The target is the ATP synthase alpha subunit C-terminal domain-containing protein from Actinomycetota.

Target sequence: MTKAMKKIAGRLRLDLAQFRELEAFAAFGSDLDAASKAQLERGARLVELLKQQQYTPFSLERMIVSIWAGTTGQLDSIPVADIRRFESEFLDYVGREQKAIFDVIAESKELSDDTVTKMTAAINSFKEQFASSSASAVNEAPAQAEGSDGTEQITKYKK

Starting binder: MKKKITKEEIEKLKKRVKKATNEDDFIDVLEDILDYIAQIEDKEDIFELIELLADALEIYDDNN

Here is the predicted structure of the unmutated complex.
């Protein structure tokens, strides 16, 4: 039984329909409220997730976990520009630290409640690592540039 | 890198989705759909490919 595939297909179809509708409104220059903008961004993330990682071979269980994450709101806090990197690093993290998740999905082709609980815990743990790495890059441009030696000694140089 | 999918290419994929009756054929067509999604830049073509992906996932589950 491939209940995992039916679950993600249904979620994928719903998110795609919402994304197409909202993108048409945005193309006409319509203002979208915050909830609609969030849904539009979820659709954009989903498109980025579905563009296969060019540096990894196809794996059904990786695709299932990726679509699950994108369609269940797990990635709503991740910027669209970071989504492909997040996906790649998260799936690698699962393969290193939580390989049993992939093994169970590959063998059973199901997303049991227990597997979903484990996937949710894994992605929440990984988000902390990912956010720290991303926040570090963003915070590296502080206003400390003002300390670039505006010392009075230069103005006091008279020989 | 490819801006659009041709009508012939998408129709061939649709026929393969309908004809897939075993796991190997199903996985092969999923891979090809995802490869097109990765290559294609046109949004409307990407949307059509994603709908086909969802169709393929549902058909496989119904057959197995």
């Amino acid at each position: 039984m491939t209940k995992a595939m039916k679950k993600i297909a249904g979620r994928l179809r719903l998110d795609l329909a919402q994304f197409r509708e909202l993108e048409a409104f945005a193309a006409f220059g319509s203002d979208l409220d915050a909830a609609s903008k969030a849904q539009l961004e979820r659709g954009a993330r989903l498109v980025e997730l579905l563009k296969q990682q060019q540096y990894t071979p196809f794996s059904l269980e990786r695709m299932i976990v990726s679509i699950w994450a994108g369609t269940t709101g797990q990635l709503d806090s991740i910027p669209v520009a970071d989504i492909r990197r997040f996906e790649s690093e998260f799936l690698d993290y699962v393969g290193r630290e939580q390989k049993a998740i992939f093994d169970v999905i590959a063998e059973s082709k199901e997303l049991s409640d227990d597997t979903v609980t484990k996937m949710t815990a894994a992605i929440n743990s990984f988000k902390e690592q990912f956010a720290s790495s991303s926040a570090s890059a963003v915070n590296e441009a502080p206003a400390q540039a003002e300390g670039s030696d505006g010392t009075e000694q230069i103005t006091k140089y008279k020989k | 890198m490819k801006k659009k999918i041709t009508k012939e290419e998408i129709e061939k994929l649709k026929k393969r989705v309908k004809k897939a009756t075993n796991e190997d054929d199903f996985i092969d067509v999923l891979e090809d759909i995802l490869d097109y999604i990765a290559q294609i830049e046109d949004k409307e073509d990407i949307f059509e490919l994603i709908e086909l992906l969802a169709d393929a996932l549902e058909i496989y589950d119904d057959n197995n």

Every structure and binding outcome here is computed, and none is measured.

The binder mutations E31L/I40L are predicted to leave binding about the same. L31 lies against target F58 as the glutamate did. The hydrogen bond from loop position 40 to target K51 survives, as it uses the binder's backbone. The starting design remains the reference.

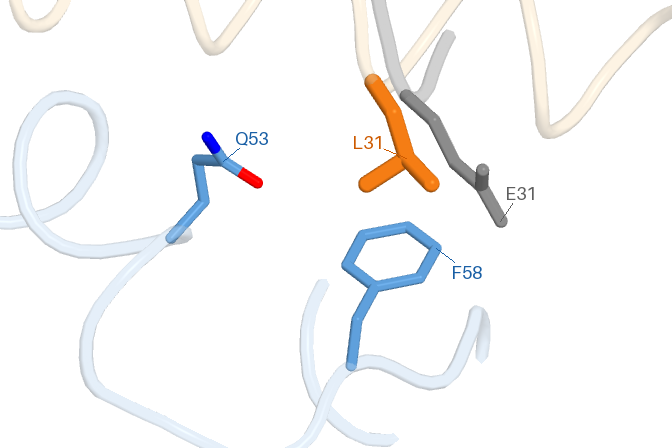
E31L near target Q53 and F58, with the old side chain gray, the new one orange and target residues blue. The close-ups each come from a single predicted structure, whose polar contacts are dashed; the text follows the consensus of the predictions, so the two can differ.

Following L34Y, the modelled complex is more stable. On binder helix 2, tyrosine keeps leucine's contacts with target L50, F58 and M63 and also reaches Q54. The larger ring probably covers this hydrophobic patch better, with a polar tip suited to its edge. This variant becomes the reference.

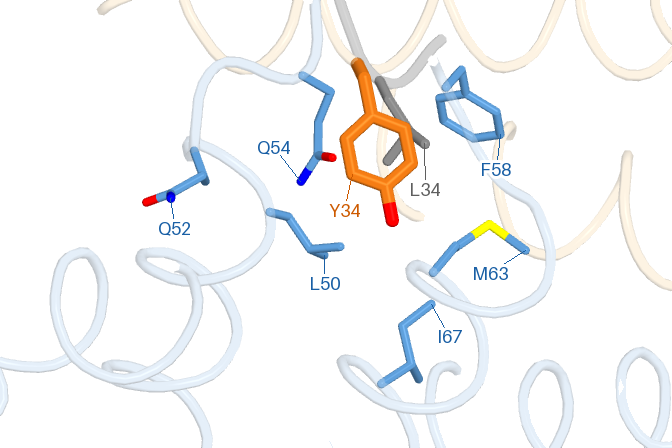
L34Y among target L50, Q54, F58 and M63.

With L30D/A38D/F47L/L53M, predicted binding is greatly diminished, and no reliable complex emerges. In the reference, L30 sits against target F58 and M63, where a carboxylate would be costly to bury. F47, on helix 3, covers target L16, F19 and R20. Either change could be responsible, and the other mutations cannot be excluded.

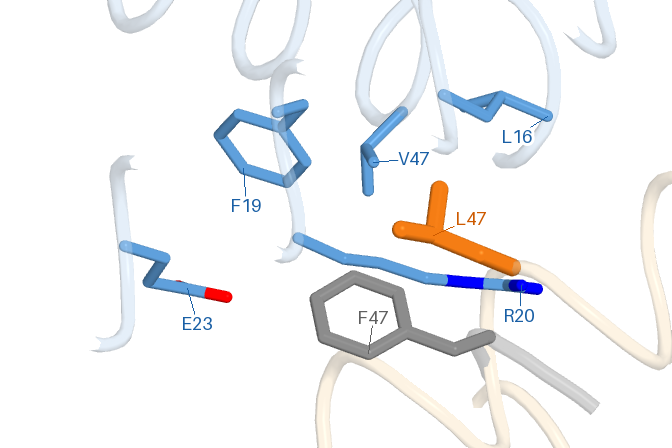
F47L beside target L16, F19 and R20.

Given Y34L/A38G/K43E/E51D, the variant is expected to fall short of the reference. It undoes the favorable tyrosine, and L34 no longer reaches target L50. K43E turns a salt bridge with target E23 into a pairing of like charges, while the shorter D51 only grazes target L16. All three plausibly contribute.

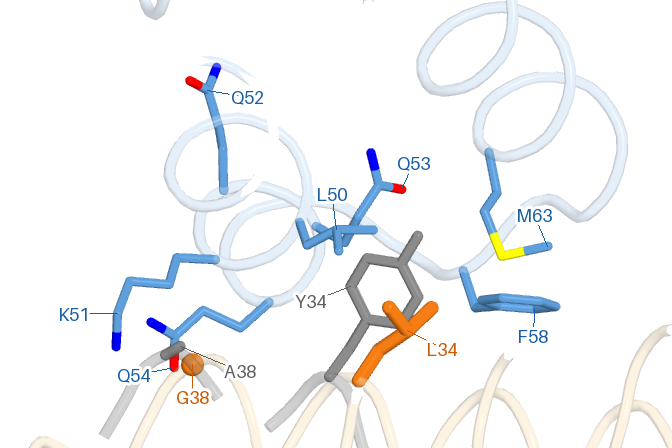
Y34L/A38G near target L50, K51, Q54, F58 and M63.

I37D/K43H/I50M/D61Y is predicted to bind far more loosely than the reference, and the model cannot place it with confidence. I37D puts charge where isoleucine met target L50 and K51. The variant also alters the salt-bridging K43, the contact of binder I50 with target L12, L16 and L50, and D61 beside target K3 and K6, so the cause is unresolved.

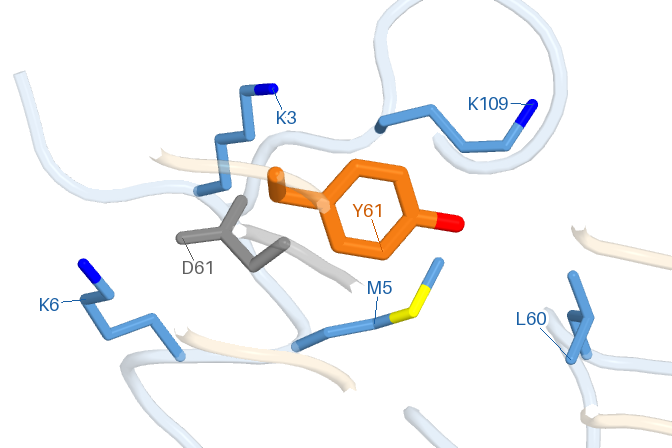
D61Y near target K3, M5 and K6, with the variant laid onto the earlier design's pose.

On prediction, I27M/I50A/D55N/L57E makes binding much weaker, again with no dependable placement. Alanine removes most of the hydrophobic side chain at 50, and asparagine cannot keep D55's salt bridge to target R13. L57E brings charge to a site formed by target M5, I8, A9 and M63. Helix 3 probably loses much of its grip.

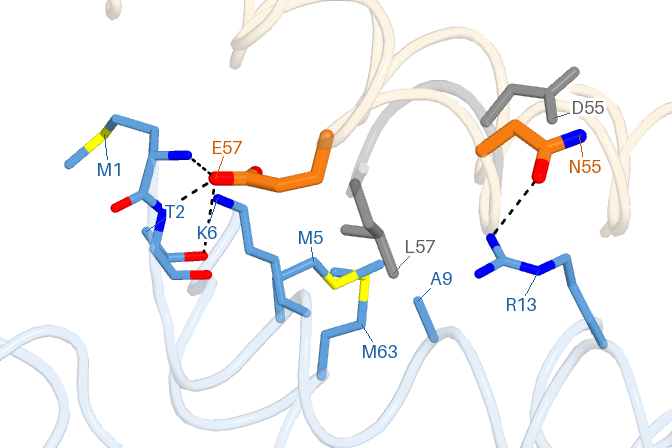
L57E/D55N near target M5, A9, R13 and M63.

Following Y34V/D35L/I37W/D62Y, the complex is predicted to be less stable. V34 still touches the hydrophobic patch but loses target Q54, which L35 picks up. W37 stays on target L50 and hydrogen-bonds to the backbone of target V47 and L49. These gains apparently cannot offset the smaller residue at 34 and the loss of D62's salt bridge to target K6.

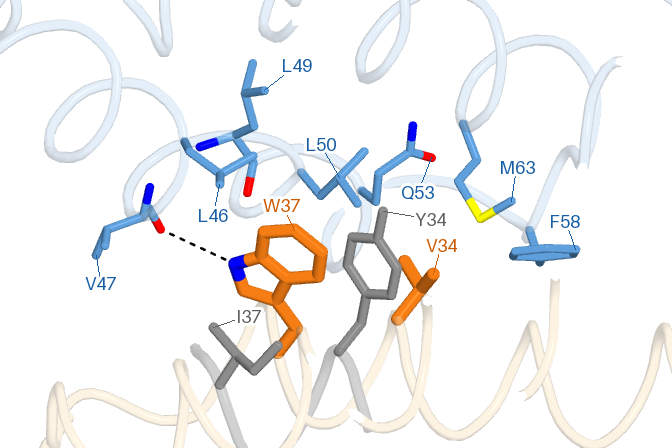
Y34V/I37W among target V47, L49, L50, F58 and M63.

With F26Q, computed binding is diminished. The phenylalanine on helix 2 rests on target M5 and L60, whereas glutamine makes no lasting contact. Binder L30 also loses target F58 and M63, which suggests that the ring helps seat this stretch of helix.

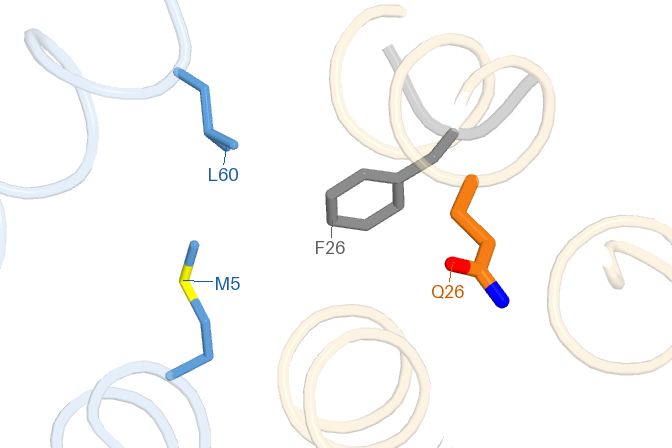
F26Q beside target M5 and L60.

Given A38G/I46T/F47Y/E58I, the variant is expected to bind less well than the reference. Y47 keeps the phenylalanine's contacts and adds a hydrogen bond to target E23. However, I58 trades a salt bridge with target R13 for contact with target K6 and A9, and binder F26 comes away from target M5 and L60. The extra hydrogen bond does not guarantee a better interface.

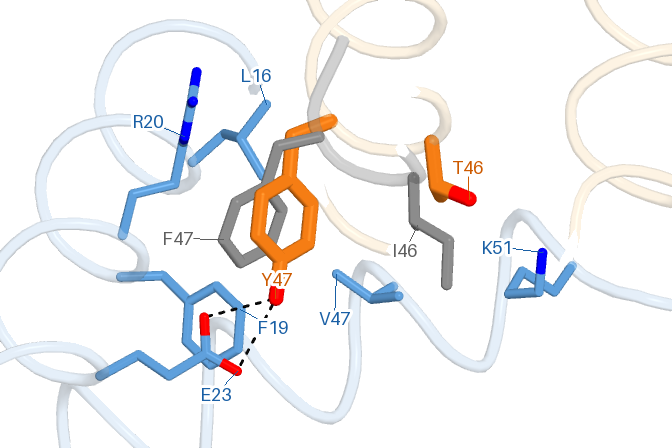
F47Y/I46T near target F19, R20, E23, V47 and K51.

L30F/L57M is predicted to bind more tightly than the reference. F30 retains target F58 and M63 and extends to M5 and L60, taking over the contacts that binder F26 now gives up. M57 keeps target M5, I8, A9 and M63 and reaches I67. Both mutations seem to fill the hydrophobic surface more completely, and both pass into the new reference.

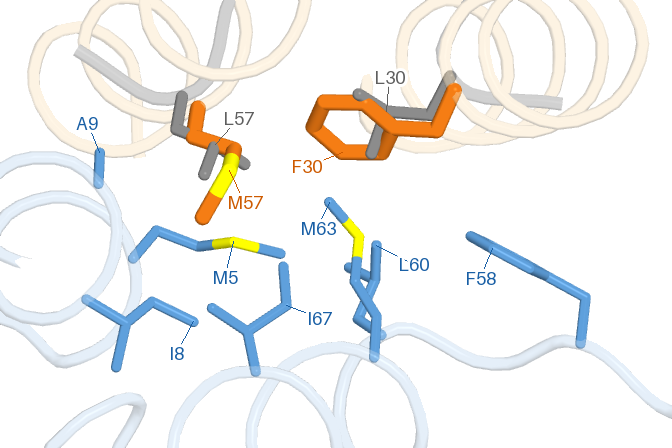
L57M/L30F among target M5, I8, F58, L60, M63 and I67.

The prediction for D35V/D61L is much weaker binding. Position 35 only brushes target Q54 before and after. D61, though, hydrogen-bonds to the backbone of target M5 and K6, near the start of a helix where free amide groups welcome a carboxylate. Leucine stays in contact but cannot accept those bonds, making it the likelier cause.

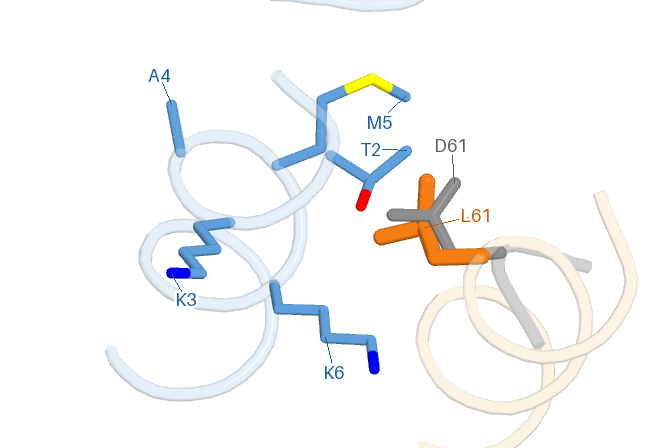
D61L beside target T2, K3, M5 and K6.

Following F30L/E51W, the modelled complex is less stable. L30 retreats to target F58 and M63, giving up M5 and L60. W51 lies against target R13 and L16 but forfeits the glutamate's salt bridge to R13. Both losses could matter.

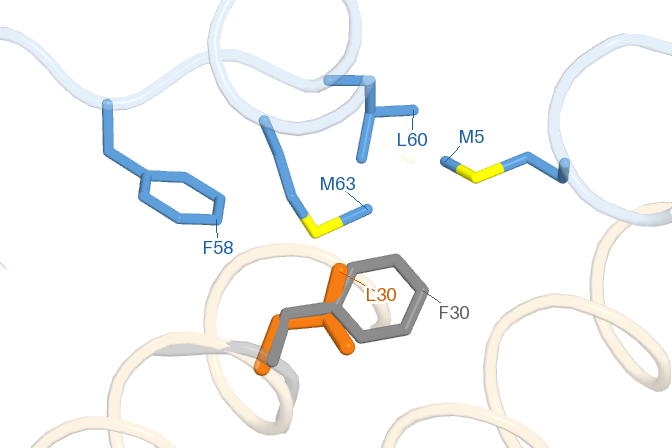
F30L near target M5, F58, L60 and M63.

With E23W/I50K, predicted binding drops sharply, and no convincing complex forms. Tryptophan cannot replace the salt bridge from binder E23 to target K109. Lysine at 50 would put a charge among target L12, L16 and L50, probably the heavier penalty.

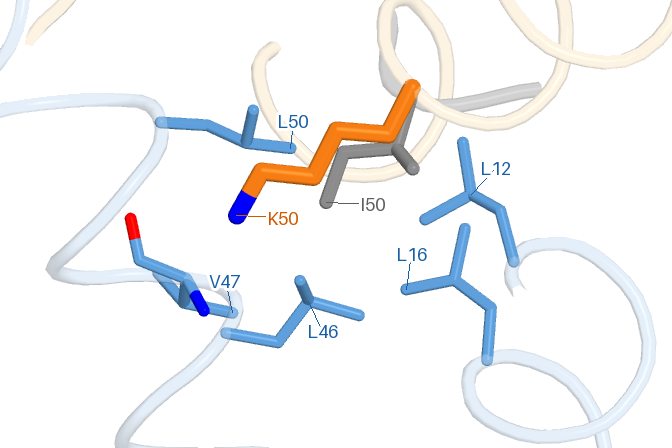
I50K among target L12, L16 and L50.

Given E31K/A38G/A54L/E58V, the variant is expected to surpass the reference. A54 hardly reached the target, whereas L54 fits against target A9, L12 and R13, the most plausible source of the gain. K31 still lies on target F58, G38 eases off target K51, and V58 keeps target K6 but loses A9 and the R13 salt bridge. A38G and the loss of that bridge both featured in variants predicted to be weaker, yet neither proves prohibitive here. All four mutations carry forward.

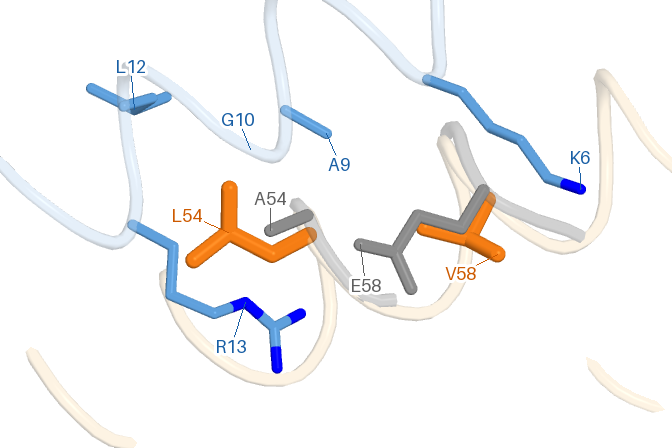
A54L/E58V beside target K6, A9, L12 and R13.

V29I/L54I is predicted to be on par with the reference, which is retained. Position 29 makes no steady target contact in either form, and I54 meets the same target A9, L12 and R13 as leucine. The site appears to accept either isomer.

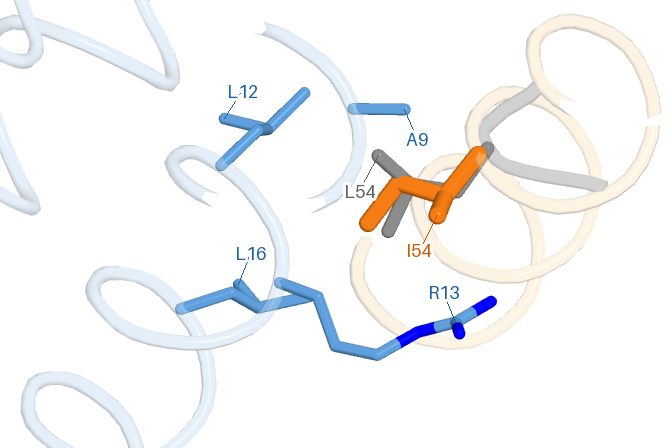
L54I beside target A9, L12 and R13.

On prediction, F30M/Y34W/G38N/L53Y makes binding far weaker. M30 keeps target F58 but loses L60 and M63. W34 hydrogen-bonds to the backbone of target L50 but also leaves M63. Although N38 and Y53 gain contacts, binder E23, I27 and I37 all lose some, suggesting that helix 2 no longer seats properly.

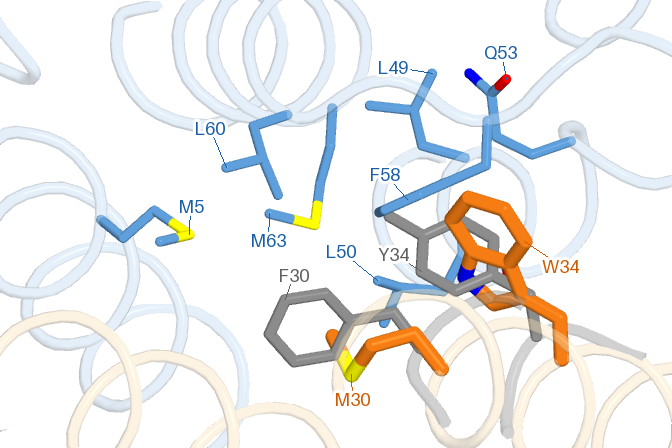
Y34W/F30M near target L50, Q53, F58, L60 and M63.

Following K19E/D35S/L54I/M57I, the computed complex is much less stable. Positions 19 and 35 have little or no target contact, and L54I was tolerated earlier, so suspicion falls on M57I. The branched isoleucine loses target I8, while I54 now misses target A9 and binder D61 loses its bond to the target M5 backbone. A combined effect remains possible.

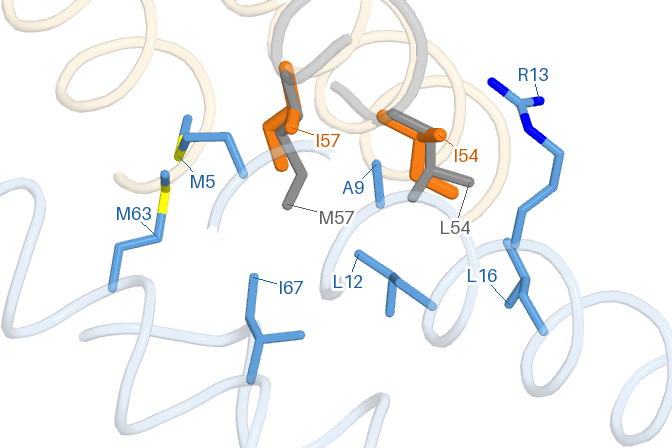
M57I/L54I near target M5, A9, L12, R13 and M63.

With I37S, predicted binding is greatly diminished, leaving no trustworthy arrangement of the two chains. In the reference, I37 rests on target L50, which a small polar serine would cover poorly. So modest a contact does not fully explain so large a loss, and I37 may also support the binder's own fold.

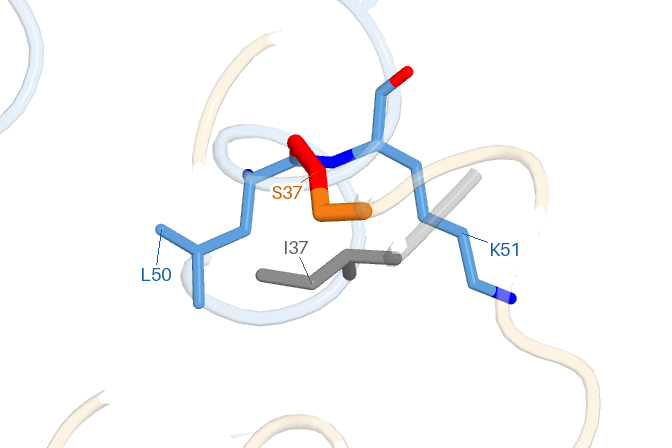
I37S beside target L50 and K51.

The best design combines L34Y, L30F/L57M and E31K/A38G/A54L/E58V. It is predicted to bind far better than the start, with a confidently modelled interface.

Final binder: MKKKITKEEIEKLKKRVKKATNEDDFIDVFKDIYDYIGQIEDKEDIFELIELLLDAMVIYDDNN

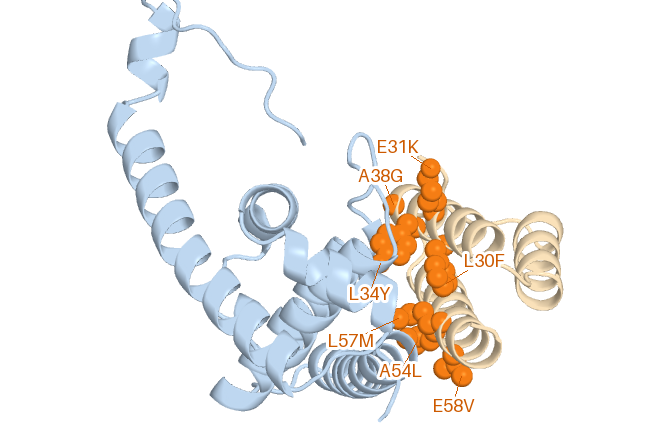
The final complex, with the target pale blue, the binder pale orange and the side chains that differ from the start as orange spheres.

For this target, the predictions favor a well-filled hydrophobic center contributed by two binder helices. On helix 2, that means phenylalanine at 30 against target F58, L60 and M63, tyrosine at 34 against target L50, F58 and M63, and isoleucine at 37 on target L50. On helix 3, they favor isoleucine at 50 against target L16 and L50, leucine or isoleucine at 54 against target A9, L12 and R13, and methionine at 57 against target M5, I8, A9 and M63.

Around that center, the favored design matches the target's polar groups. Binder E23 pairs with target K109, K43 with target E23, E44 with target R20, E51 and D55 with target R13, and D62 with target K6. Binder D61 accepts hydrogen bonds from the backbone of target M5 and K6, while position 31 appears tolerant.

The predictions argue against charged or small polar residues in the center, glutamine at 26, a like charge facing target E23, and a hydrophobic replacement for D61. Bulk alone is not enough, since the variants with tryptophan at 34 or 37 are both predicted to be weaker. Only the preferences at 26, 34 and 37 have support from single mutations, and the rest are inferred from combined changes and modelled contacts.